Sequence variants of an antibody Fv against bacterial ribosome hibernation promoting factor

The target was bacterial ribosome hibernation promoting factor: MDIKIQALHFDASEKLREFIQKKVIKLEKYSDDILSADIILKVVKPETSNNKDASIKLNVKNDELYANKTAESFEEAIDLCSEALEKQLIKYKEKVQPK

The starting Fv, numbered sequentially along each chain, was: VH: QVQLVQSGAEVKKPGASVKVSCKASGYTSDFYRIHWVRQAPGQGLEWMGRIFVLFGDPKYAPRLQDRVTMTRDTSTSTVYMELSSLRSEDTAVYYCARLALRNPDYDEPGDYWGQGTTVTVSS VL: DVVMTQSPLSLPVTLGQPASISCKSSQSLLRGNGDTYLNWFQQRPGQSPRRLIYKASNRASGVPDRFSGSGSGTDFTLKISRVEAEDVGVYYCMQSLQYPFTFGQGTRLEIK

A model of the two together, with the target as the first chain:
Amino acid sequence: MDIKIQALHFDASEKLREFIQKKVIKLEKYSDDILSADIILKVVKPETSNNKDASIKLNVKNDELYANKTAESFEEAIDLCSEALEKQLIKYKEKVQPK
Amino acid sequence: QVQLVQSGAEVKKPGASVKVSCKASGYTSDFYRIHWVRQAPGQGLEWMGRIFVLFGDPKYAPRLQDRVTMTRDTSTSTVYMELSSLRSEDTAVYYCARLALRNPDYDEPGDYWGQGTTVTVSS
Amino acid sequence: DVVMTQSPLSLPVTLGQPASISCKSSQSLLRGNGDTYLNWFQQRPGQSPRRLIYKASNRASGVPDRFSGSGSGTDFTLKISRVEAEDVGVYYCMQSLQYPFTFGQGTRLEIK
């Protein structure tokens, strides 16, 4: 799976990038059909708390799945996205099986 | 309150190009898909393609893929549809829409449609 | 591409009477998860389209109970139990199973 990480208007640390890569690669256990993942990180409403925004798009065969979460840290936001995508991947596997 | 506001009517000659904009307002997020649908006078609806505001990554209807380009500007939450090599049959109302058509777990509830943009191609 | 075929294309109806619109797809819209990727849209004169039904039988928010959708696989029906004056317009079925998404030709509902 190809993984592309983009941080808008800041530099994501190597530690954060490694965390994201490890987390996202684990999604492969739910589907063999994942071709690539695009991750975008941004800070929203800089005057507020809980303003670390993460978006993940999985490009799968004949579909795309995505999640967007905001949290106190990017790691937490990525964890929340991964949970949402796990559920979607399980449902995606059911969707592509013919009856 | 979410709104999709499109650019104004256009009159073009055959062979020209047109670029229609669709601006989302009332959101703080731009991770949604925006679809483009057109309707010729007295005719039905035709899906043209879709693009993510945040990710880009356009997909086009095969009939139009050689002439349509969809782009976006994340800083303004705006998507664009450009149709080139215009013909008289491209005369239509062009709509942008956010539609929850796929998986309810990641498609936000509620549909929103732009007001439509009339494009007239006259010889 | 999935071809969507509607009938009738023109539907004159007396106020207060029922109306029924058929839509057929060139392939099954049902998936293994039990969802059927068939939508119904209404377009009133001079307005943008509005979704009435999603997943073949679910009414969208704010859609009156007189609208109902049914069917599975390749054969679908939109019913209006009692036609009202505001129901005048064109009705489209649309599949959202796979790209490109495709519409039926439309059914023009008129009051006779």
């Amino acid at each position: 799976m190809d993984i592309k990480i983009q941080a808008l208007h800041f530099d994501a640390s190597e530690k954060l990038r490694e965390f994201i890569q490890k987390k996202v690669i684990k999604l492969e256990k739910y589907s063999d059909d994942i071709l690539s993942a695009d991750i975008i990180l941004k800070v929203v409403k800089p005057e507020t708390s809980n303003n670390k925004d993460a978006s993940i798009k999985l490009n799968v065969k004949n579909d795309e799945l995505y999640a967007n979460k905001t949290a106190e840290s990017f790691e937490e936001a990525i964890d929340l996205c991964s949970e949402a995508l796990e559920k979607q991947l399980i449902k995606y596997k059911e969707k592509v099986q013919p009856k | 309150q979410v709104q999709l506001v499109q650019s104004g009517a256009e009159v073009k000659k055959p062979g020209a190009s047109v670029k229609v904009s669709c601006k989302a307002s009332g959101y703080t997020s731009d991770f949604y898909r925006i679809h483009w649908v057109r309707q010729a006078p007295g005719q039905g609806l035709e899906w043209m393609g879709r693009i993510f505001v945040l990710f880009g990554d356009p997909k086009y209807a095969p009939r139009l893929q050689d002439r349509v380009t969809m782009t976006r500007d994340t800083s303004t939450s705006t998507v664009y549809m450009e149709l080139s090599s215009l013909r008289s049959e491209d005369t239509a109302v062009y709509y942008c829409a956010r539609l929850a058509l796929r998986n309810p777990d990641y498609d936000e509830p509620g549909d929103y449609w732009g007001q439509g943009t009339t494009v007239t191609v006259s010889s | 591409d999935v071809v969507m075929t509607q009938s009738p294309l023109s539907l004159p109806v007396t106020l207060g009477q029922p109306a029924s619109i058929s839509c057929k797809s060139s392939q099954s819209l049902l998936r293994g998860n039990g969802d059927t990727y068939l939508n119904w849209f209404q377009q009133r004169p001079g307005q943008s389209p509005r979704r009435l039904i999603y997943k073949a039988s679910n009414r969208a928010s704010g859609v009156p109970d007189r609208f109902s959708g049914s069917g599975s696989g390749t054969d679908f029906t939109l019913k209006i139990s009692r036609v009202e004056a505001e129901d005048v317009g064109v009705y489209y079925c649309m599949q959202s199973l796979q790209y490109p998404f495709t519409f039926g030709q439309g059914t023009r509902l008129e009051i006779k």

All structures and binding outcomes described here were computed predictions, not measurements.

With L to F at position 54 of VH, the first design was predicted to bind the target far less avidly than the starting Fv. The leucine, in CDR-H2, had rested against target I40, whereas the variant could not be placed reliably on the target. A rigid aromatic ring may have been too bulky here. The starting Fv remained the parent sequence.

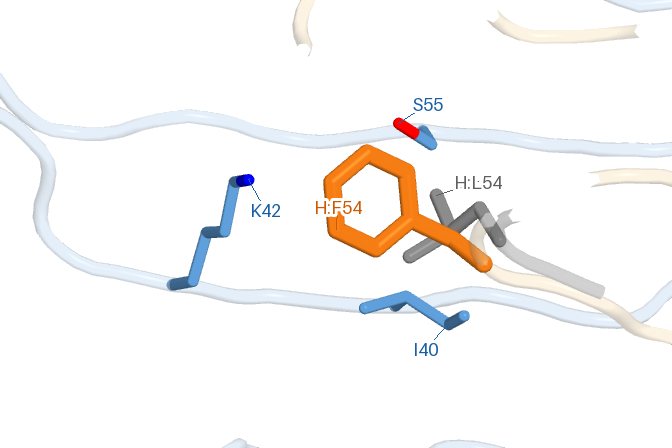
L to F at VH position 54 is shown with target I40, K42 and S55, with the old side chain gray, the new one orange and target residues blue. Only one of the repeated predictions is pictured each time, with dashes for its possible hydrogen bonds; the text follows the consensus of the predictions, so the two can differ.

The next design combined F to L at position 55 and Y to T at position 106, both in VH, and was expected to bind much more weakly than the parent sequence. VH F55 had covered target strand residues D38, I40, S55, I56 and K57, while VH Y106 in CDR-H3 had met target Y66. No dependable binding mode emerged. Both edits removed aromatic surface, so either could have been responsible, and neither was kept.

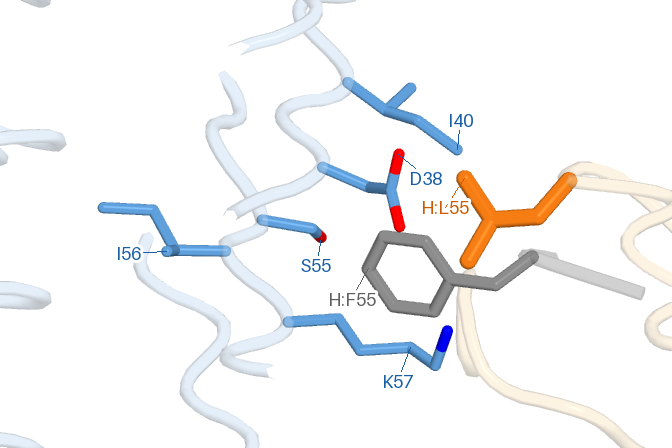
F to L at VH position 55 is shown with target D38, I40, S55, I56 and K57.

D to K at position 57 of VH was expected to lower affinity sharply. The CDR-H2 aspartate had formed a salt bridge with target K57. Lysine presumably turned that attraction into repulsion, although the modelled complex was too uncertain to show this. The aspartate was retained.

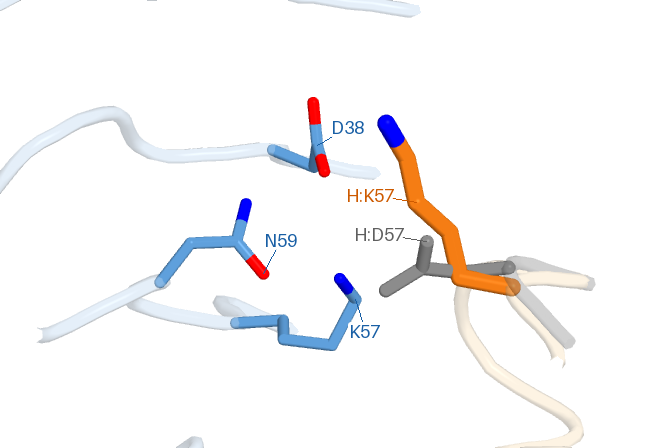
D to K at VH position 57 is overlaid on the parent pose, with target D38, K57 and N59.

A design pairing L to H at position 54 with Y to F at position 106, both in VH, was predicted to be a looser binder and was set aside. The original residues had touched target I40 and Y66, respectively, but the variant had no well-defined pose. A polar ring beside target I40, or the loss of the tyrosine hydroxyl, could have accounted for the decline.

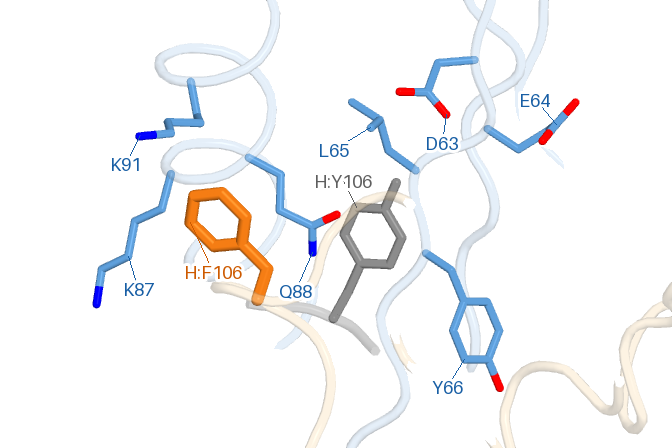
Y to F at VH position 106 is shown with target residues including E64, Y66 and Q88.

For F to D at position 55 of VH, the computed affinity fell far below that of the parent sequence. The variant lacked a credible pose and was dropped. The edit probably removed the nonpolar cover over target I40 and its neighbours, while bringing a negative charge toward target D38.

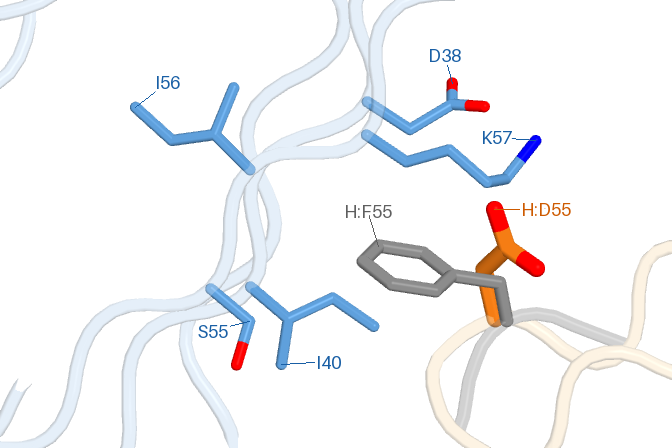
F to D at VH position 55 is overlaid on the parent pose, with target D38, I40, S55, I56 and K57.

With L to T at position 54 of VH and G to Y at position 32 of VL, the binder was predicted to engage the target more avidly. The CDR-L1 glycine had made a backbone hydrogen bond with target Q97. In a shifted pose, the tyrosine hydrogen-bonded to target D63 and lay against target D63, Y92 and K95, while VH T54 only grazed target I40 and S55. VH R33 gained a hydrogen bond to target Y66 and lost its salt bridge with target E64. VH F31 reached target S55, VH N103 met target Y66, VL L30 left target K99, and VH R102 no longer sat near the like charge of target K95. The added tyrosine surface plausibly helped, but the edits were not separated. Both entered the parent sequence.

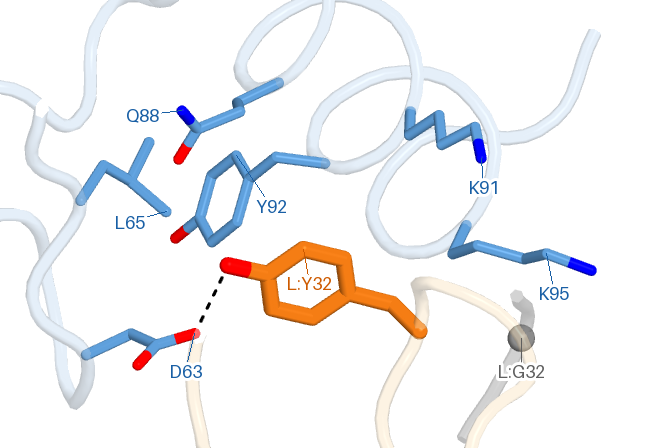
G to Y at VL position 32 is shown with target D63, Y92 and K95, with the earlier binder overlaid on the variant's pose.

A design carrying R to S at position 102 of VH and Y to D at position 32 of VL was expected to bind far more weakly than this parent sequence. Both original residues had engaged target D63, the arginine by a salt bridge and the tyrosine by a hydrogen bond and packing. No trustworthy pose was obtained, but leaving that acid without these partners and adding a carboxylate nearby was likely unfavourable. Neither edit was kept.

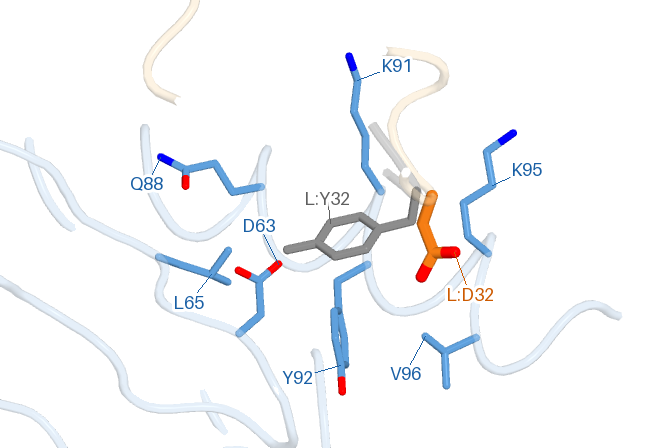
Y to D at VL position 32 is overlaid on the parent pose, with target D63, L65, Y92 and K95.

N to L at position 103 of VH was expected to reduce affinity and was not adopted. The CDR-H3 asparagine had leaned on target Y66, whereas leucine made no persistent contact. The hydrogen bond from VH R33 to target Y66 also disappeared, suggesting that the small amide helped organise the residues around that ring.

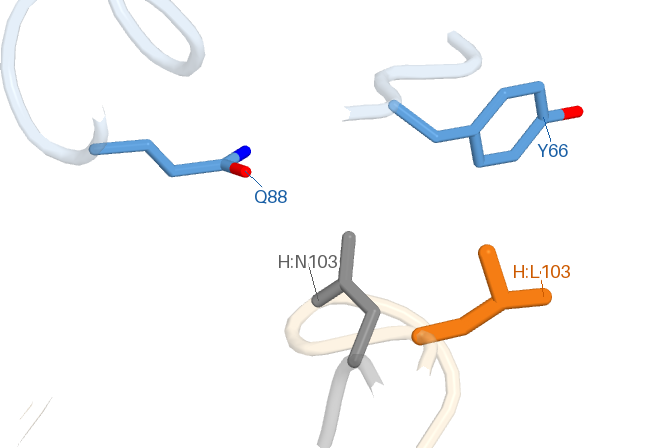
N to L at VH position 103 is shown with target Y66 and Q88.

P to T at position 58 of VH, together with L to V at position 97 of VL, gave a design predicted to bind more tightly. Neither position, in CDR-H2 and CDR-L3 respectively, touched the target consistently before or after. Elsewhere, VL Y32 gained contact with target L65 and lost its hydrogen bond to target D63. The contacts did not explain the improvement. Both edits were carried forward.

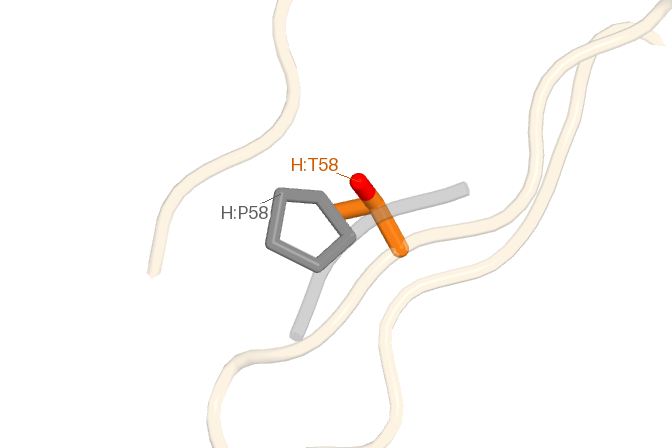
P to T at VH position 58 is shown, with no target residue near enough to draw.

The modelled affinity conferred by R to F at position 33 of VH exceeded that of the parent sequence. The CDR-H1 arginine had both hydrogen-bonded to and lain against target Y66, and phenylalanine preserved only the packing. The hydrogen bond thus appeared dispensable, and a neutral ring of this size may have suited the tyrosine better than a flexible, charged chain. The edit joined the parent sequence.

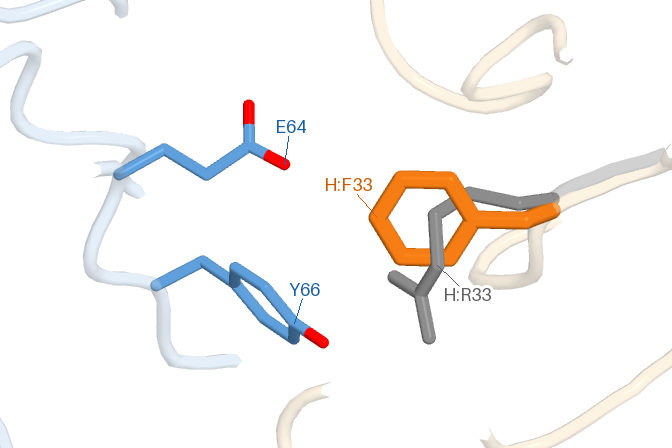
R to F at VH position 33 is shown with target E64 and Y66.

With F to W at position 33 and F to P at position 52, both in VH, the binder was predicted to hold the target less avidly. Tryptophan still met target Y66, but proline only brushed it, where VH F52 had contacted target K57 and Y66. VH F55 and D57 gained packing on target Y66 and K57, respectively, while VH N103 lost its packing on target Y66 and VL Y32 on target D63. The larger indole, the missing phenyl ring or a constrained backbone could have contributed. Both edits were discarded.

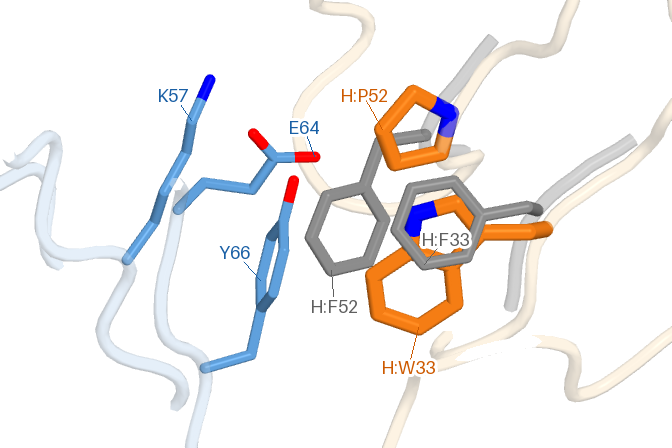
F to W at VH position 33 and F to P at VH position 52 are shown with target K57, E64 and Y66.

The design with F to S at position 31 of VH was expected to bind much more weakly than the parent sequence. This CDR-H1 ring had spanned target S55, Y66, A67 and N68. Serine only skimmed target I40 and K42, in an altered pose that brought VH T54 against target I40. The phenylalanine, which was retained, appeared to anchor the Fv on the strands.

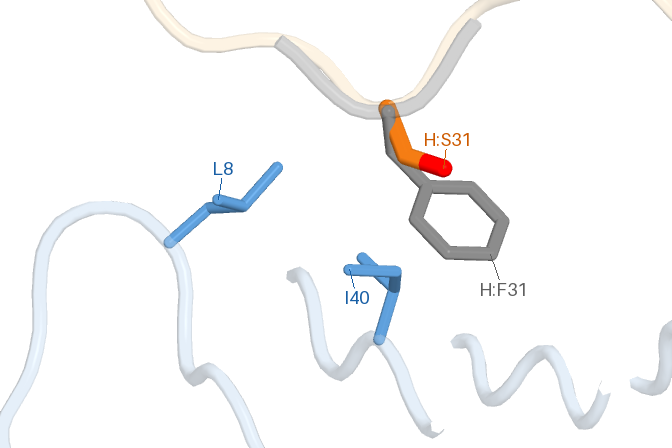
F to S at VH position 31 is shown with target L8 and I40, with the earlier binder overlaid on the variant's pose.

F to T at position 31 of VH was expected to lower affinity greatly. Of the ring's partners, threonine kept only target Y66. VH F33 lost target Y66, VH F55 exchanged target I56 for Y66, and new contacts between VL Y32 and target Q88 did not compensate. A small branched side chain apparently could not replace the ring's reach, and the parent sequence was unchanged.

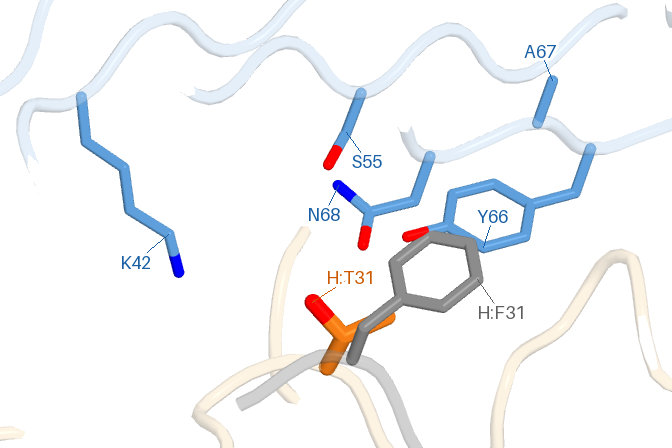
F to T at VH position 31 is shown with target K42, S55, Y66, A67 and N68.

R to E at position 31 of VL yielded a design predicted to bind more loosely, and it was not kept. The CDR-L1 arginine had formed a salt bridge with target D63, whereas glutamate placed a like charge beside it. VL Y99 also lost its hydrogen bond to target E64. Repulsion from this acidic patch was the likely cause.

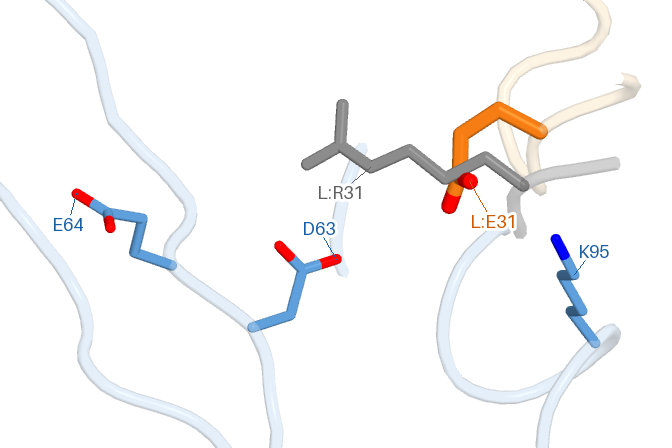
R to E at VL position 31 is shown with target D63, E64 and K95.

The computed affinity conferred by F to L at position 55 of VH and Y to I at position 32 of VL trailed far behind that of the parent sequence. VH F55 had covered the strands around target I40, and VL Y32 had lain between target D63 and L65 and the target helix residues K91, Y92 and K95. The variant could not be positioned with confidence. Smaller aliphatic side chains may have underfilled either site or both, and neither edit was retained.

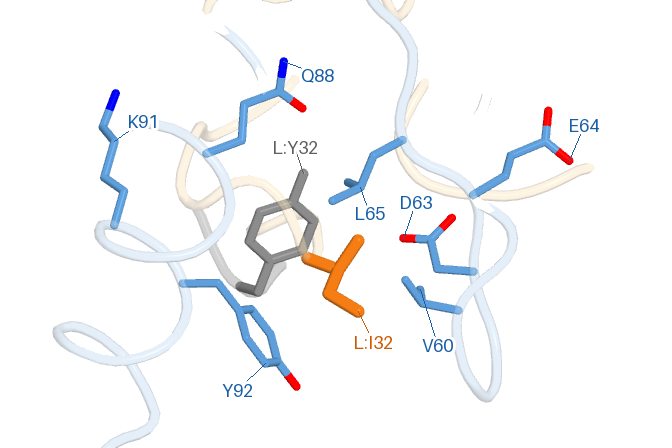
Y to I at VL position 32 is shown with target residues including D63, L65, K91 and Y92.

R to L at position 31 of VL was expected to leave affinity essentially intact. Leucine gave up the salt bridge with target D63 and found no lasting contact, while VL Y32 regained its hydrogen bond to that aspartate and left target L65. The bridge therefore seemed expendable, implying that glutamate had been penalised mainly for its charge. The parent sequence kept its arginine.

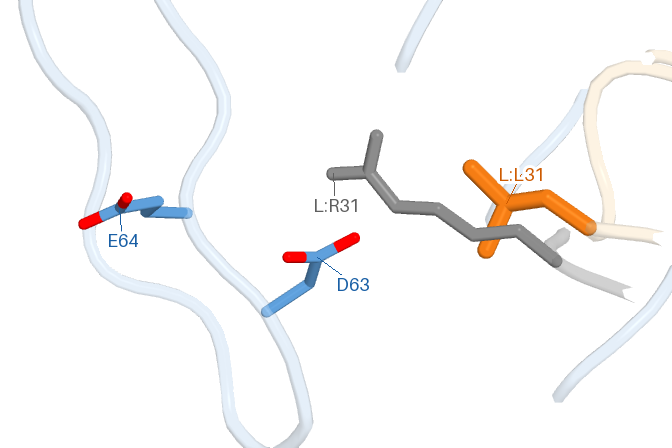
R to L at VL position 31 is shown with target D63 and E64.

With F to W at position 55 of VH and R to L at position 31 of VL, the binder was predicted to bind less avidly. Tryptophan touched the same target residues as phenylalanine, and leucine scarcely reached target D63. VL Y32 again traded target L65 for a hydrogen bond to target D63, and VL Y99 lost its bond to target E64. Because the VL edit alone had been about neutral, the bulkier tryptophan was the likelier cause. Neither edit was adopted.

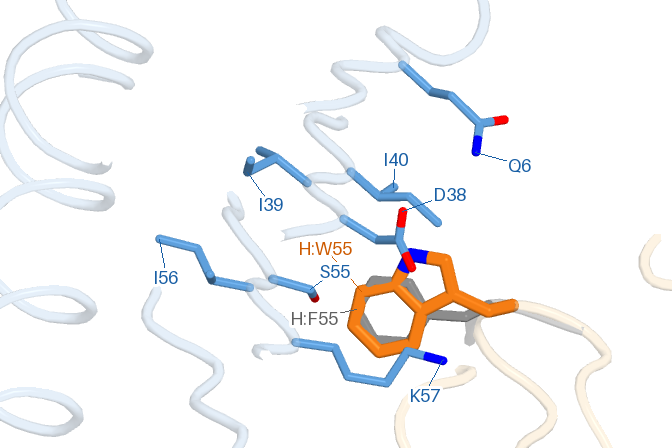
F to W at VH position 55 is shown with target residues including D38, I40, S55, I56 and K57.

The best design overall carried R to F at position 33, L to T at position 54 and P to T at position 58 of VH, with G to Y at position 32 and L to V at position 97 of VL. Its interface was modelled with confidence, and it was predicted to bind far better than the starting Fv.

Its sequence was: VH: QVQLVQSGAEVKKPGASVKVSCKASGYTSDFYFIHWVRQAPGQGLEWMGRIFVTFGDTKYAPRLQDRVTMTRDTSTSTVYMELSSLRSEDTAVYYCARLALRNPDYDEPGDYWGQGTTVTVSS VL: DVVMTQSPLSLPVTLGQPASISCKSSQSLLRYNGDTYLNWFQQRPGQSPRRLIYKASNRASGVPDRFSGSGSGTDFTLKISRVEAEDVGVYYCMQSVQYPFTFGQGTRLEIK

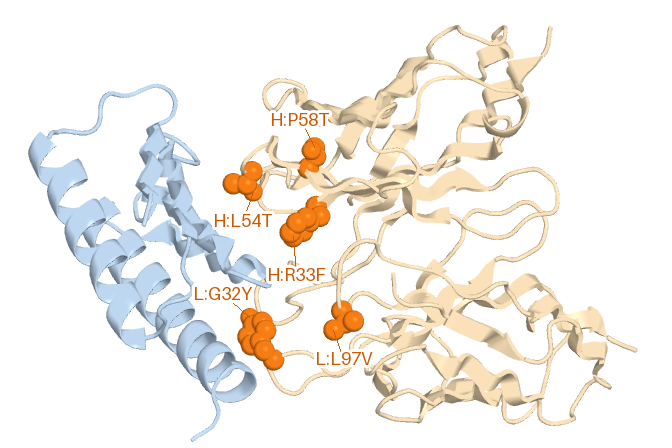
The whole final complex is shown with the target pale blue, the binder pale orange and side chains that differ from the start as orange spheres.

Taken together, the predictions favoured aromatic cover of the target's strands: phenylalanine at VH positions 31, 33 and 52 around target Y66, and at VH position 55 over target I40 and its neighbours. They also favoured asparagine at VH position 103, a compact threonine at VH position 54, and tyrosine at VL position 32 between strand and helix. Support for VH positions 52 and 54 and VL position 32 rested wholly or partly on paired edits. Complementary charges surrounded the rings, with VH D30, R50, D57 and R102 facing target K42, E64, K57 and D63, respectively, although only VH D57 was edited alone. VL position 31 accepted arginine or leucine. The predictions disfavoured small polar residues at VH position 31, rings at VH position 54, replacement of VH F55, and like charges placed opposite target K57 or D63.